# Variants of a minibinder against a DUF721 domain-containing protein

The target was a DUF721 domain-containing protein from Anaplasmataceae.

Target sequence: MSRFVTKHGYKSVNSVVESFVLKHCNLWSISKIEVRLFLNWRSIVGSTIADMASPDRVVFTGNNSGALCLQVKNGGYAMFLQYAIPGMIEKISVYFGFKAIHSIKIRQ

Starting binder sequence: SMEEKKRVVSFFLGIFSRDLKELIKDVRKKIDTVGDPELAERLTEEYIENIGIIILIFGNIIERALQ

The predicted pose of the binder on its target:
Amino acid sequence: MSRFVTKHGYKSVNSVVESFVLKHCNLWSISKIEVRLFLNWRSIVGSTIADMASPDRVVFTGNNSGALCLQVKNGGYAMFLQYAIPGMIEKISVYFGFKAIHSIKIRQ
Amino acid sequence: SMEEKKRVVSFFLGIFSRDLKELIKDVRKKIDTVGDPELAERLTEEYIENIGIIILIFGNIIERALQ
């Protein structure tokens, strides 16, 4: 989803998947931040970062803000990703319109 | 109690499993109507990736609910 040119085929499939996930988030009374962030990861942070790391989970502190845990695809990326954290937080904040993620933890 | 948490999770897991089967059928049907084989292949790849992401998110939800 993160890299694709939007076409009717892509939009149709993405719509039913998103509706399914949002229904079940509502049934479980769970924040949609994790869903939107994970399903749109590549489009939010860009292909370079998305190729190096994938989101694993969000740990919420009860203030509608969370700590994002990233799984590094290769140990050699860890230092680059560490320096990229402020930029990632900014891009995520731009996507949501508020500071949804306040910190990022890099896991190998 | 843990047994109450397990009962609640089991109830919603049943709904999730039923709805997931419906989603798979729906998505396959929509991809089958795509005439462009390259687009159909790309949609299939994205569908598989999205299902994996859904499983990750739902697993996190279950883990949190049973804490």

All structures and binding effects described here were predicted by computation, and none was measured.

## 1. L20Y

The mutation L20Y, in the binder's first helix, gave a predicted loss against the starting design. The leucine had rested against target F20, whereas the tyrosine variant could not be placed on the target with confidence. A larger, more rigid side chain may have been hard to fit beside that ring. The starting design remained the incumbent.

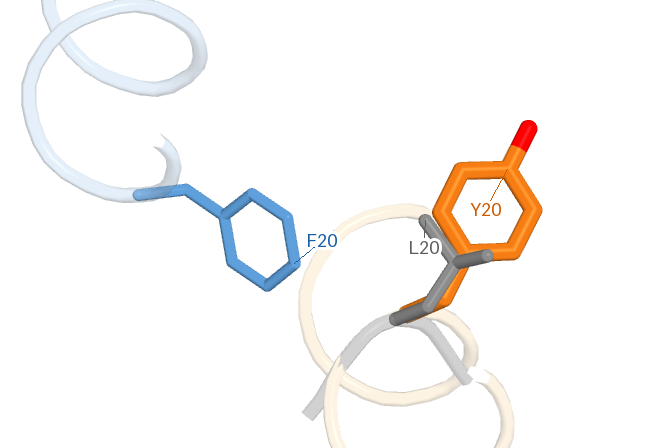
Binder mutation L20Y is shown beside target F20, with the old side chain in gray, the new one in orange and the target in blue. Throughout, dashed lines are the polar contacts of just the one model drawn; the text counts only contacts that most of the models share.

## 2. I53T

In the second helix, I53T left predicted binding about the same. Threonine retained the isoleucine's contacts with target F38 and L39, and binder L39 additionally reached target T6. Being branched like isoleucine, threonine probably preserved enough of the packing surface. The mutation was not kept.

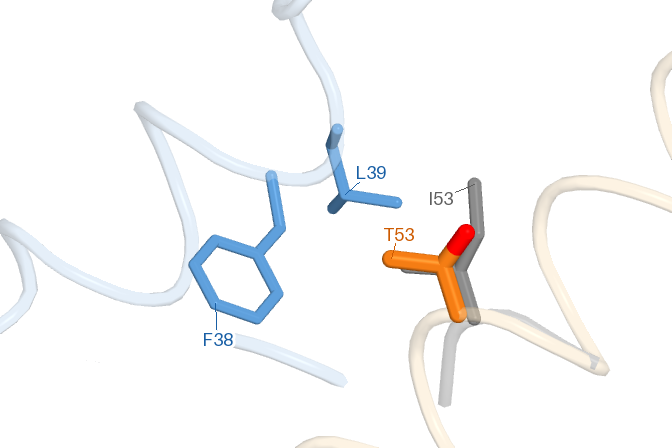
I53T is shown with target F38 and L39.

## 3. L56P

A large predicted loss followed from L56P. The leucine had lain against target F38, and with proline no reliable binding arrangement emerged. Proline lacks the backbone hydrogen bond donor that a helix needs, so it may have distorted the binder's second helix.

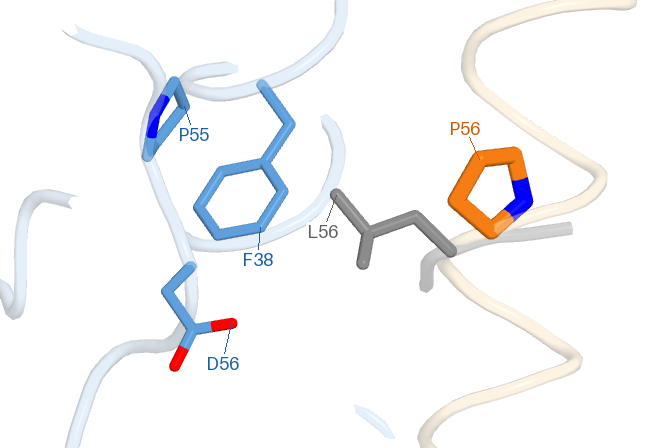
L56P is shown with target F38, P55 and D56.

## 4. F12K

F12K, in the first helix, produced a predicted gain and became the incumbent. Like the phenylalanine, lysine packed against target L27 and W28, but it also formed a hydrogen bond to the backbone of L27. Its hydrocarbon stem and polar tip plausibly suited a site offering both nonpolar surface and a carbonyl. Binder I15, F58 and I62 gained contacts with target L27, I30 and W28, respectively, while binder E63 lost its salt bridge to target R57.

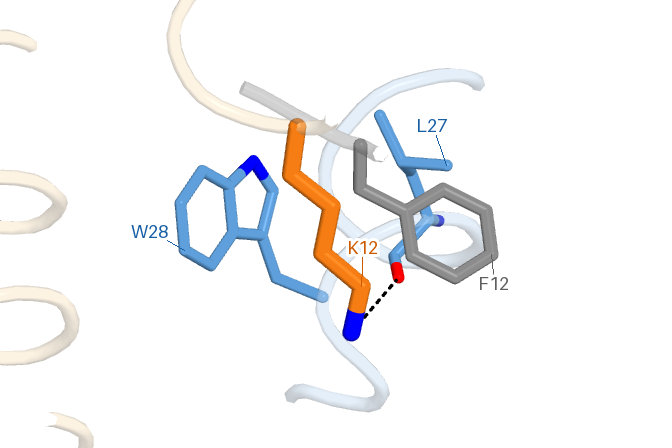
F12K is shown with target L27 and W28.

## 5. K12A

Shortening the new lysine through K12A caused a large predicted loss. The variant had no dependable pose, so its contacts could not be compared. Alanine presumably could neither cover target L27 and W28, as both longer residues had, nor replace the lysine's hydrogen bond.

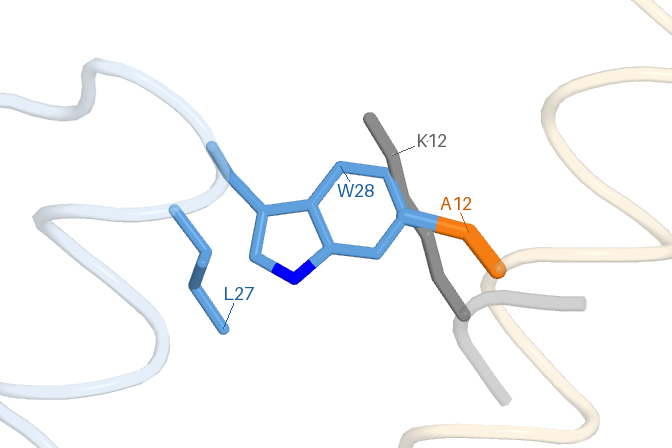
K12A is shown with target L27 and W28.

## 6. L43N

The second-helix mutation L43N resulted in a predicted loss. Neither the incumbent's leucine nor the asparagine touched the target consistently, so the contacts did not explain this result. Asparagine's weaker tendency to form a helix was one possible cause.

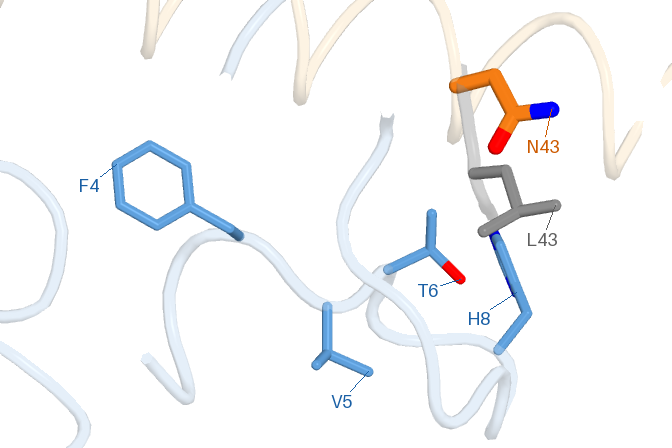
L43N is shown with target F4, V5, T6 and H8.

## 7. I15N

Predicted binding was essentially unchanged by I15N in the first helix. Isoleucine had packed against target L27, whereas asparagine only grazed target H24. Binder N60 gained packing against target R57 and binder E63 regained its salt bridge there, which may have compensated. The incumbent kept I15.

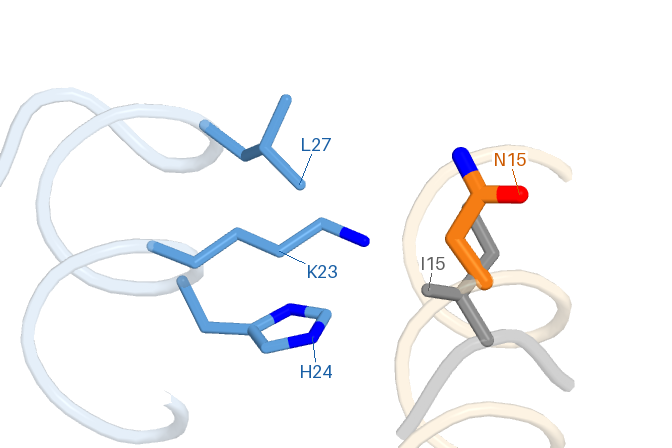
I15N is shown with target K23, H24 and L27.

## 8. K30L

K30L, late in the first helix, was predicted to be neutral and was not adopted. Lysine had lain along target S12 and V16, and leucine touched both as well as V13. The tolerance suggested that the lysine's aliphatic portion mattered more than its charge.

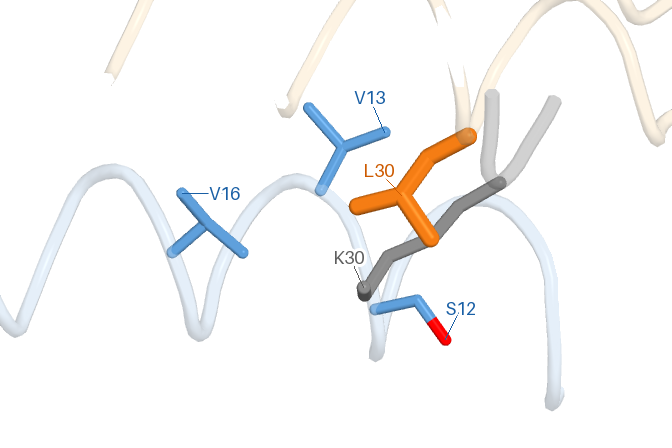
K30L is shown with target S12, V13 and V16.

## 9. F58I

With F58I in the second helix came a large predicted gain. Phenylalanine had contacted target H24, W28 and I30, while isoleucine touched only W28. New packing appeared between binder L13 and target W28, binder D19 and target K23, and binder I57 and target I30, although binder I54 left target F20. Removing the bulky ring may have let both helices settle more favorably around the tryptophan. This variant, carrying F12K and F58I, became the incumbent.

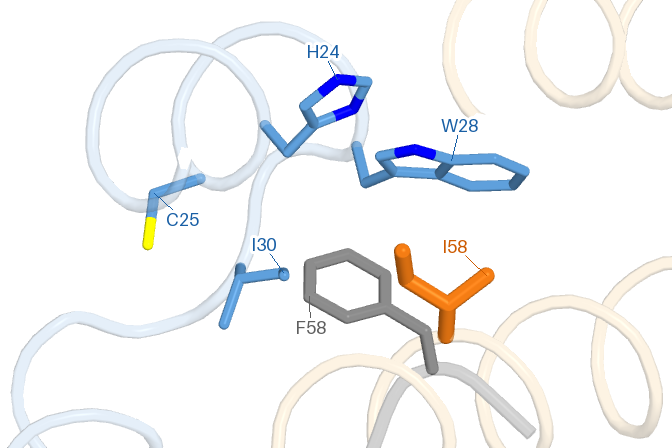
F58I is shown with target H24, C25, W28 and I30.

## 10. I54S

One helical turn away, I54S led to a large predicted loss. Isoleucine had packed against target V21, which serine scarcely reached. Binder L56, I57 and N60 also lost packing against target F38, E34 and R57, respectively. A substantial nonpolar side chain here appeared to help seat the second helix.

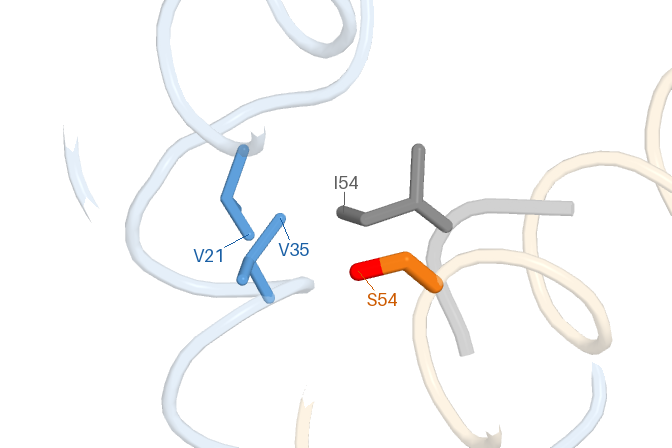
I54S is shown with target V21 and V35.

## 11. L56H

L56H made no appreciable difference to predicted binding, and the incumbent stood. Histidine exchanged the leucine's contact with target F38 for packing against target D56 and hydrogen bonds to its side chain and backbone. The trade seemed roughly even, consistent with the earlier proline having done its harm through the helix backbone.

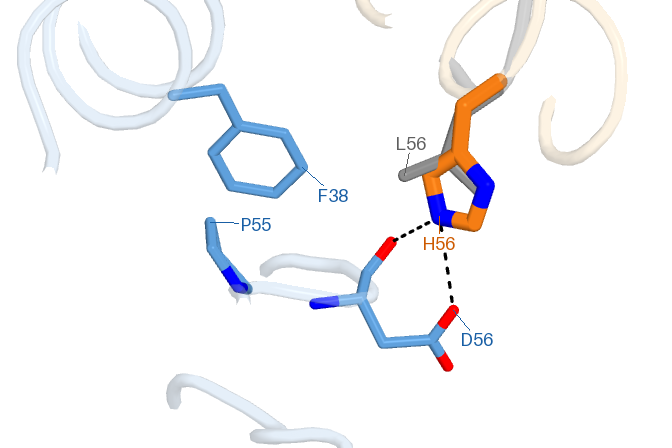
Binder L56H is shown with target F38, P55 and D56.

## 12. K30Y

Introducing a ring through K30Y brought a predicted loss. The incumbent's lysine lay against target S12, V13 and V16, but tyrosine met target F4 and Y10, and the pose shifted. Binder L23 and D26 engaged target R3, and binder V27 reached target F4. Meanwhile, binder D19 lost its packing and salt bridge with target K23, and binder L23 left target V16. The new contacts near the target's N terminus apparently did not repay those given up along its helix.

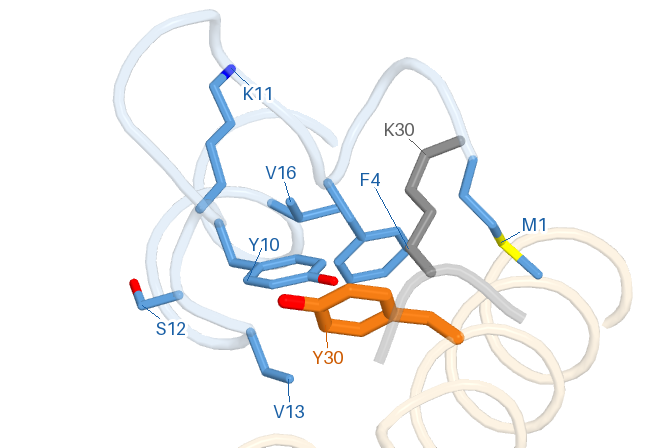
K30Y is shown with target residues including F4, Y10, S12, V13 and V16.

## 13. K30A

At the same position, K30A incurred a large predicted loss. Alanine contacted target F4 in place of S12, V13 and V16, and binder L43 moved from target Y10 to F4. Together, the variants at position 30 suggested a need for an aliphatic chain long enough to lie along the target helix, which lysine and leucine both supplied.

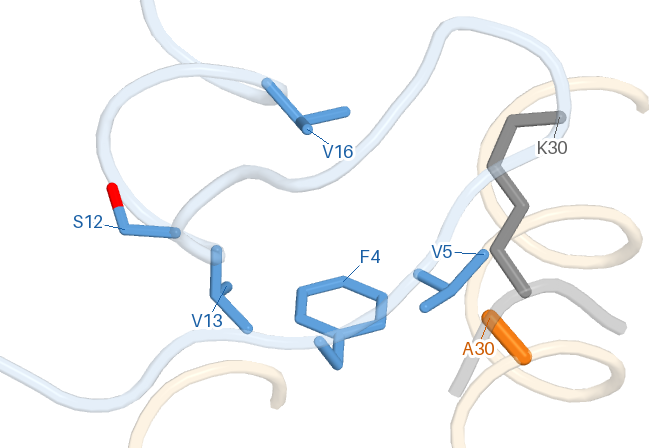
K30A is shown with target F4, V5, S12, V13 and V16.

## 14. I58V

Removing a single carbon through I58V yielded a predicted loss. Valine still touched target W28, and binder V27 gained a contact with target V13, so no missing contact accounted for the result. Isoleucine may simply have filled a space for which valine was too small and phenylalanine too large.

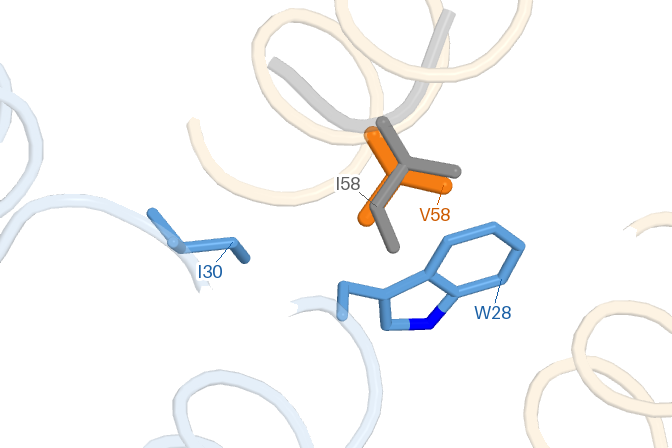
I58V is shown with target W28 and I30.

## 15. F16L

The outcome of F16L, in the first helix, was a predicted loss. Leucine kept the contacts with target F20 and H24 and added W28, while binder Y47 reached target V17. Despite these additions, a flat aromatic ring was probably the better partner for the rings of target F20 and H24.

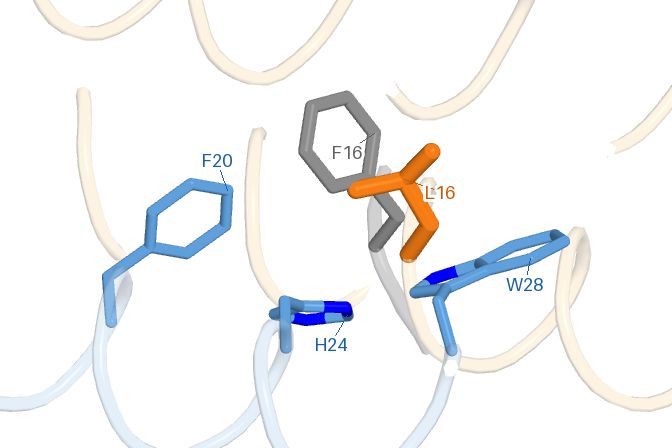
F16L is shown with target F20, H24 and W28.

## 16. L20A

For L20A the predicted loss was large. Alanine remained in contact with target F20 but would have buried much less of the ring than leucine did. Since tyrosine had also fared worse, this position seemed to call for a nonpolar residue of intermediate size.

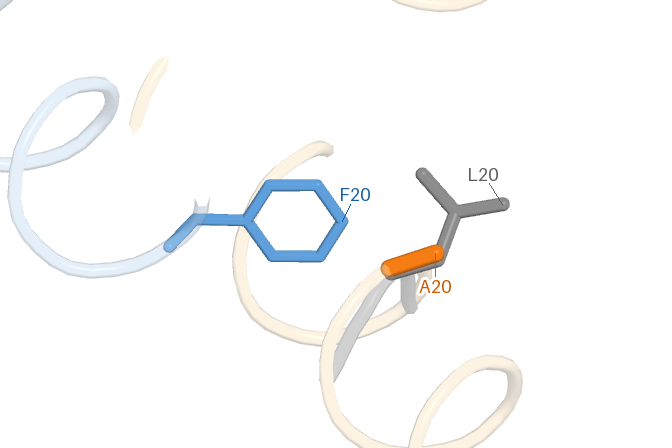
L20A is shown with target F20.

## 17. I53S

I53S carried a large predicted loss. Where isoleucine had packed against target F38 and L39, serine only brushed V35 and L39. Contacts also changed elsewhere: binder D19, D26 and N50 lost packing against target K23, V16 and L39, while binder Y47, I51 and I61 gained it against target V17, F20 and R57. Threonine's earlier tolerance pointed to a need for its branched shape and methyl group, although it had been tested on a different incumbent.

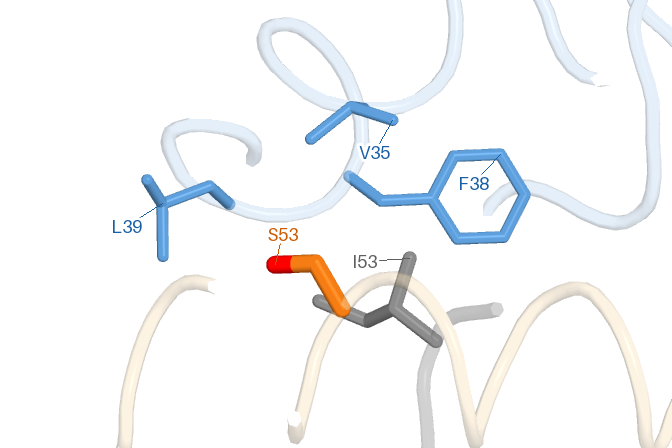
I53S is shown with target V35, F38 and L39.

## 18. N60E

Further along the second helix, N60E produced a large predicted loss. Asparagine had hydrogen bonded to the backbone of target D56 and packed against target R57. Glutamate kept neither interaction and placed a negative charge near that aspartate, making repulsion a likely contributor. Among other rearrangements, binder N50 and L56 lost their contacts with target L39 and F38.

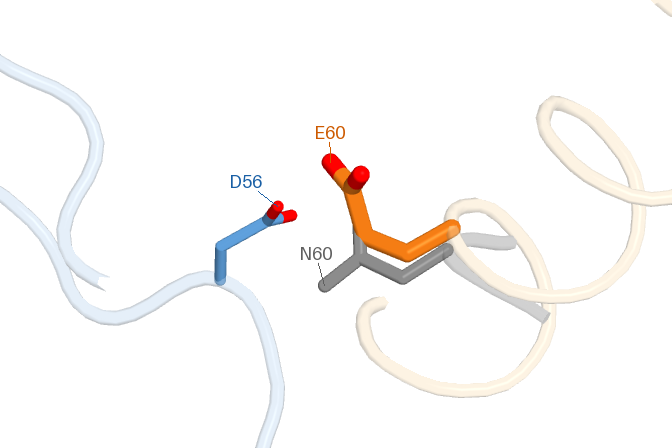
N60E is shown with target D56, with the old binder laid onto the new pose.

## 19. N60W

A large predicted loss also accompanied N60W. Tryptophan lay against target E34 and F38, giving up the hydrogen bond to target D56 and the packing on R57. Binder I57 gained target L39, but binder D19, N50 and I53 lost packing against target K23, L39 and F38. Both substitutions at position 60 suggested that a compact, neutral hydrogen bonding group suited this target strand.

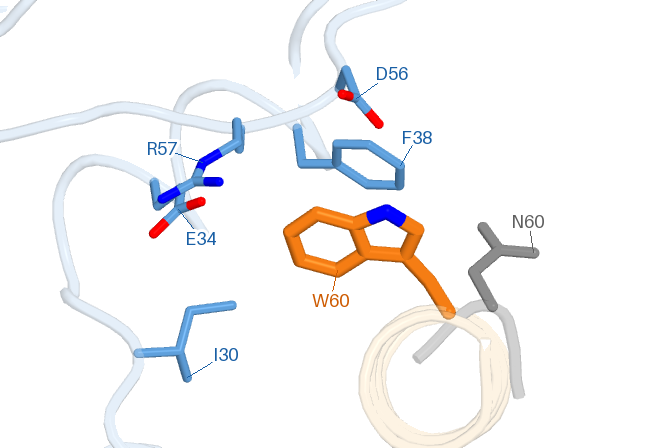
N60W is shown with target I30, E34, F38, D56 and R57, with the old binder laid onto the new pose.

## The final design and the target's preferences

The best design was the variant combining F12K and F58I, which showed a large predicted gain over the start and a confidently modelled interface.

Final binder sequence: SMEEKKRVVSFKLGIFSRDLKELIKDVRKKIDTVGDPELAERLTEEYIENIGIIILIIGNIIERALQ

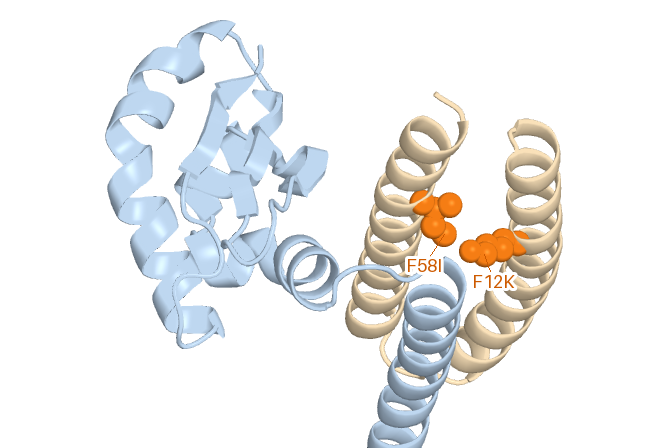
The whole final complex is shown with the target in pale blue, the binder in pale orange and the side chains changed by F12K and F58I as orange spheres.

The predictions favored two binder helices presenting a closely sized, mostly nonpolar face. On the first, they preferred aromatic F16 against target F20 and H24, medium-sized L20 against target F20, and lysine or leucine at position 30 along target S12, V13 and V16. On the second, they preferred isoleucine or threonine at 53 against target F38 and L39, I54 against target V21, and I58 against target W28. Leucine was also favored over asparagine at binder position 43, for less clear reasons.

Polar groups were favored where they reached the target's backbone, with binder K12 bonding to target L27 and binder N60 to target D56. Binder positions 15 and 56 were more permissive, accepting asparagine and histidine, respectively. The predictions argued against very small residues at binder positions 12, 20, 30, 53 and 54, aromatic bulk at 20, 30, 58 and 60, trimming I58 to valine, proline within the second helix, and a negative charge beside target D56.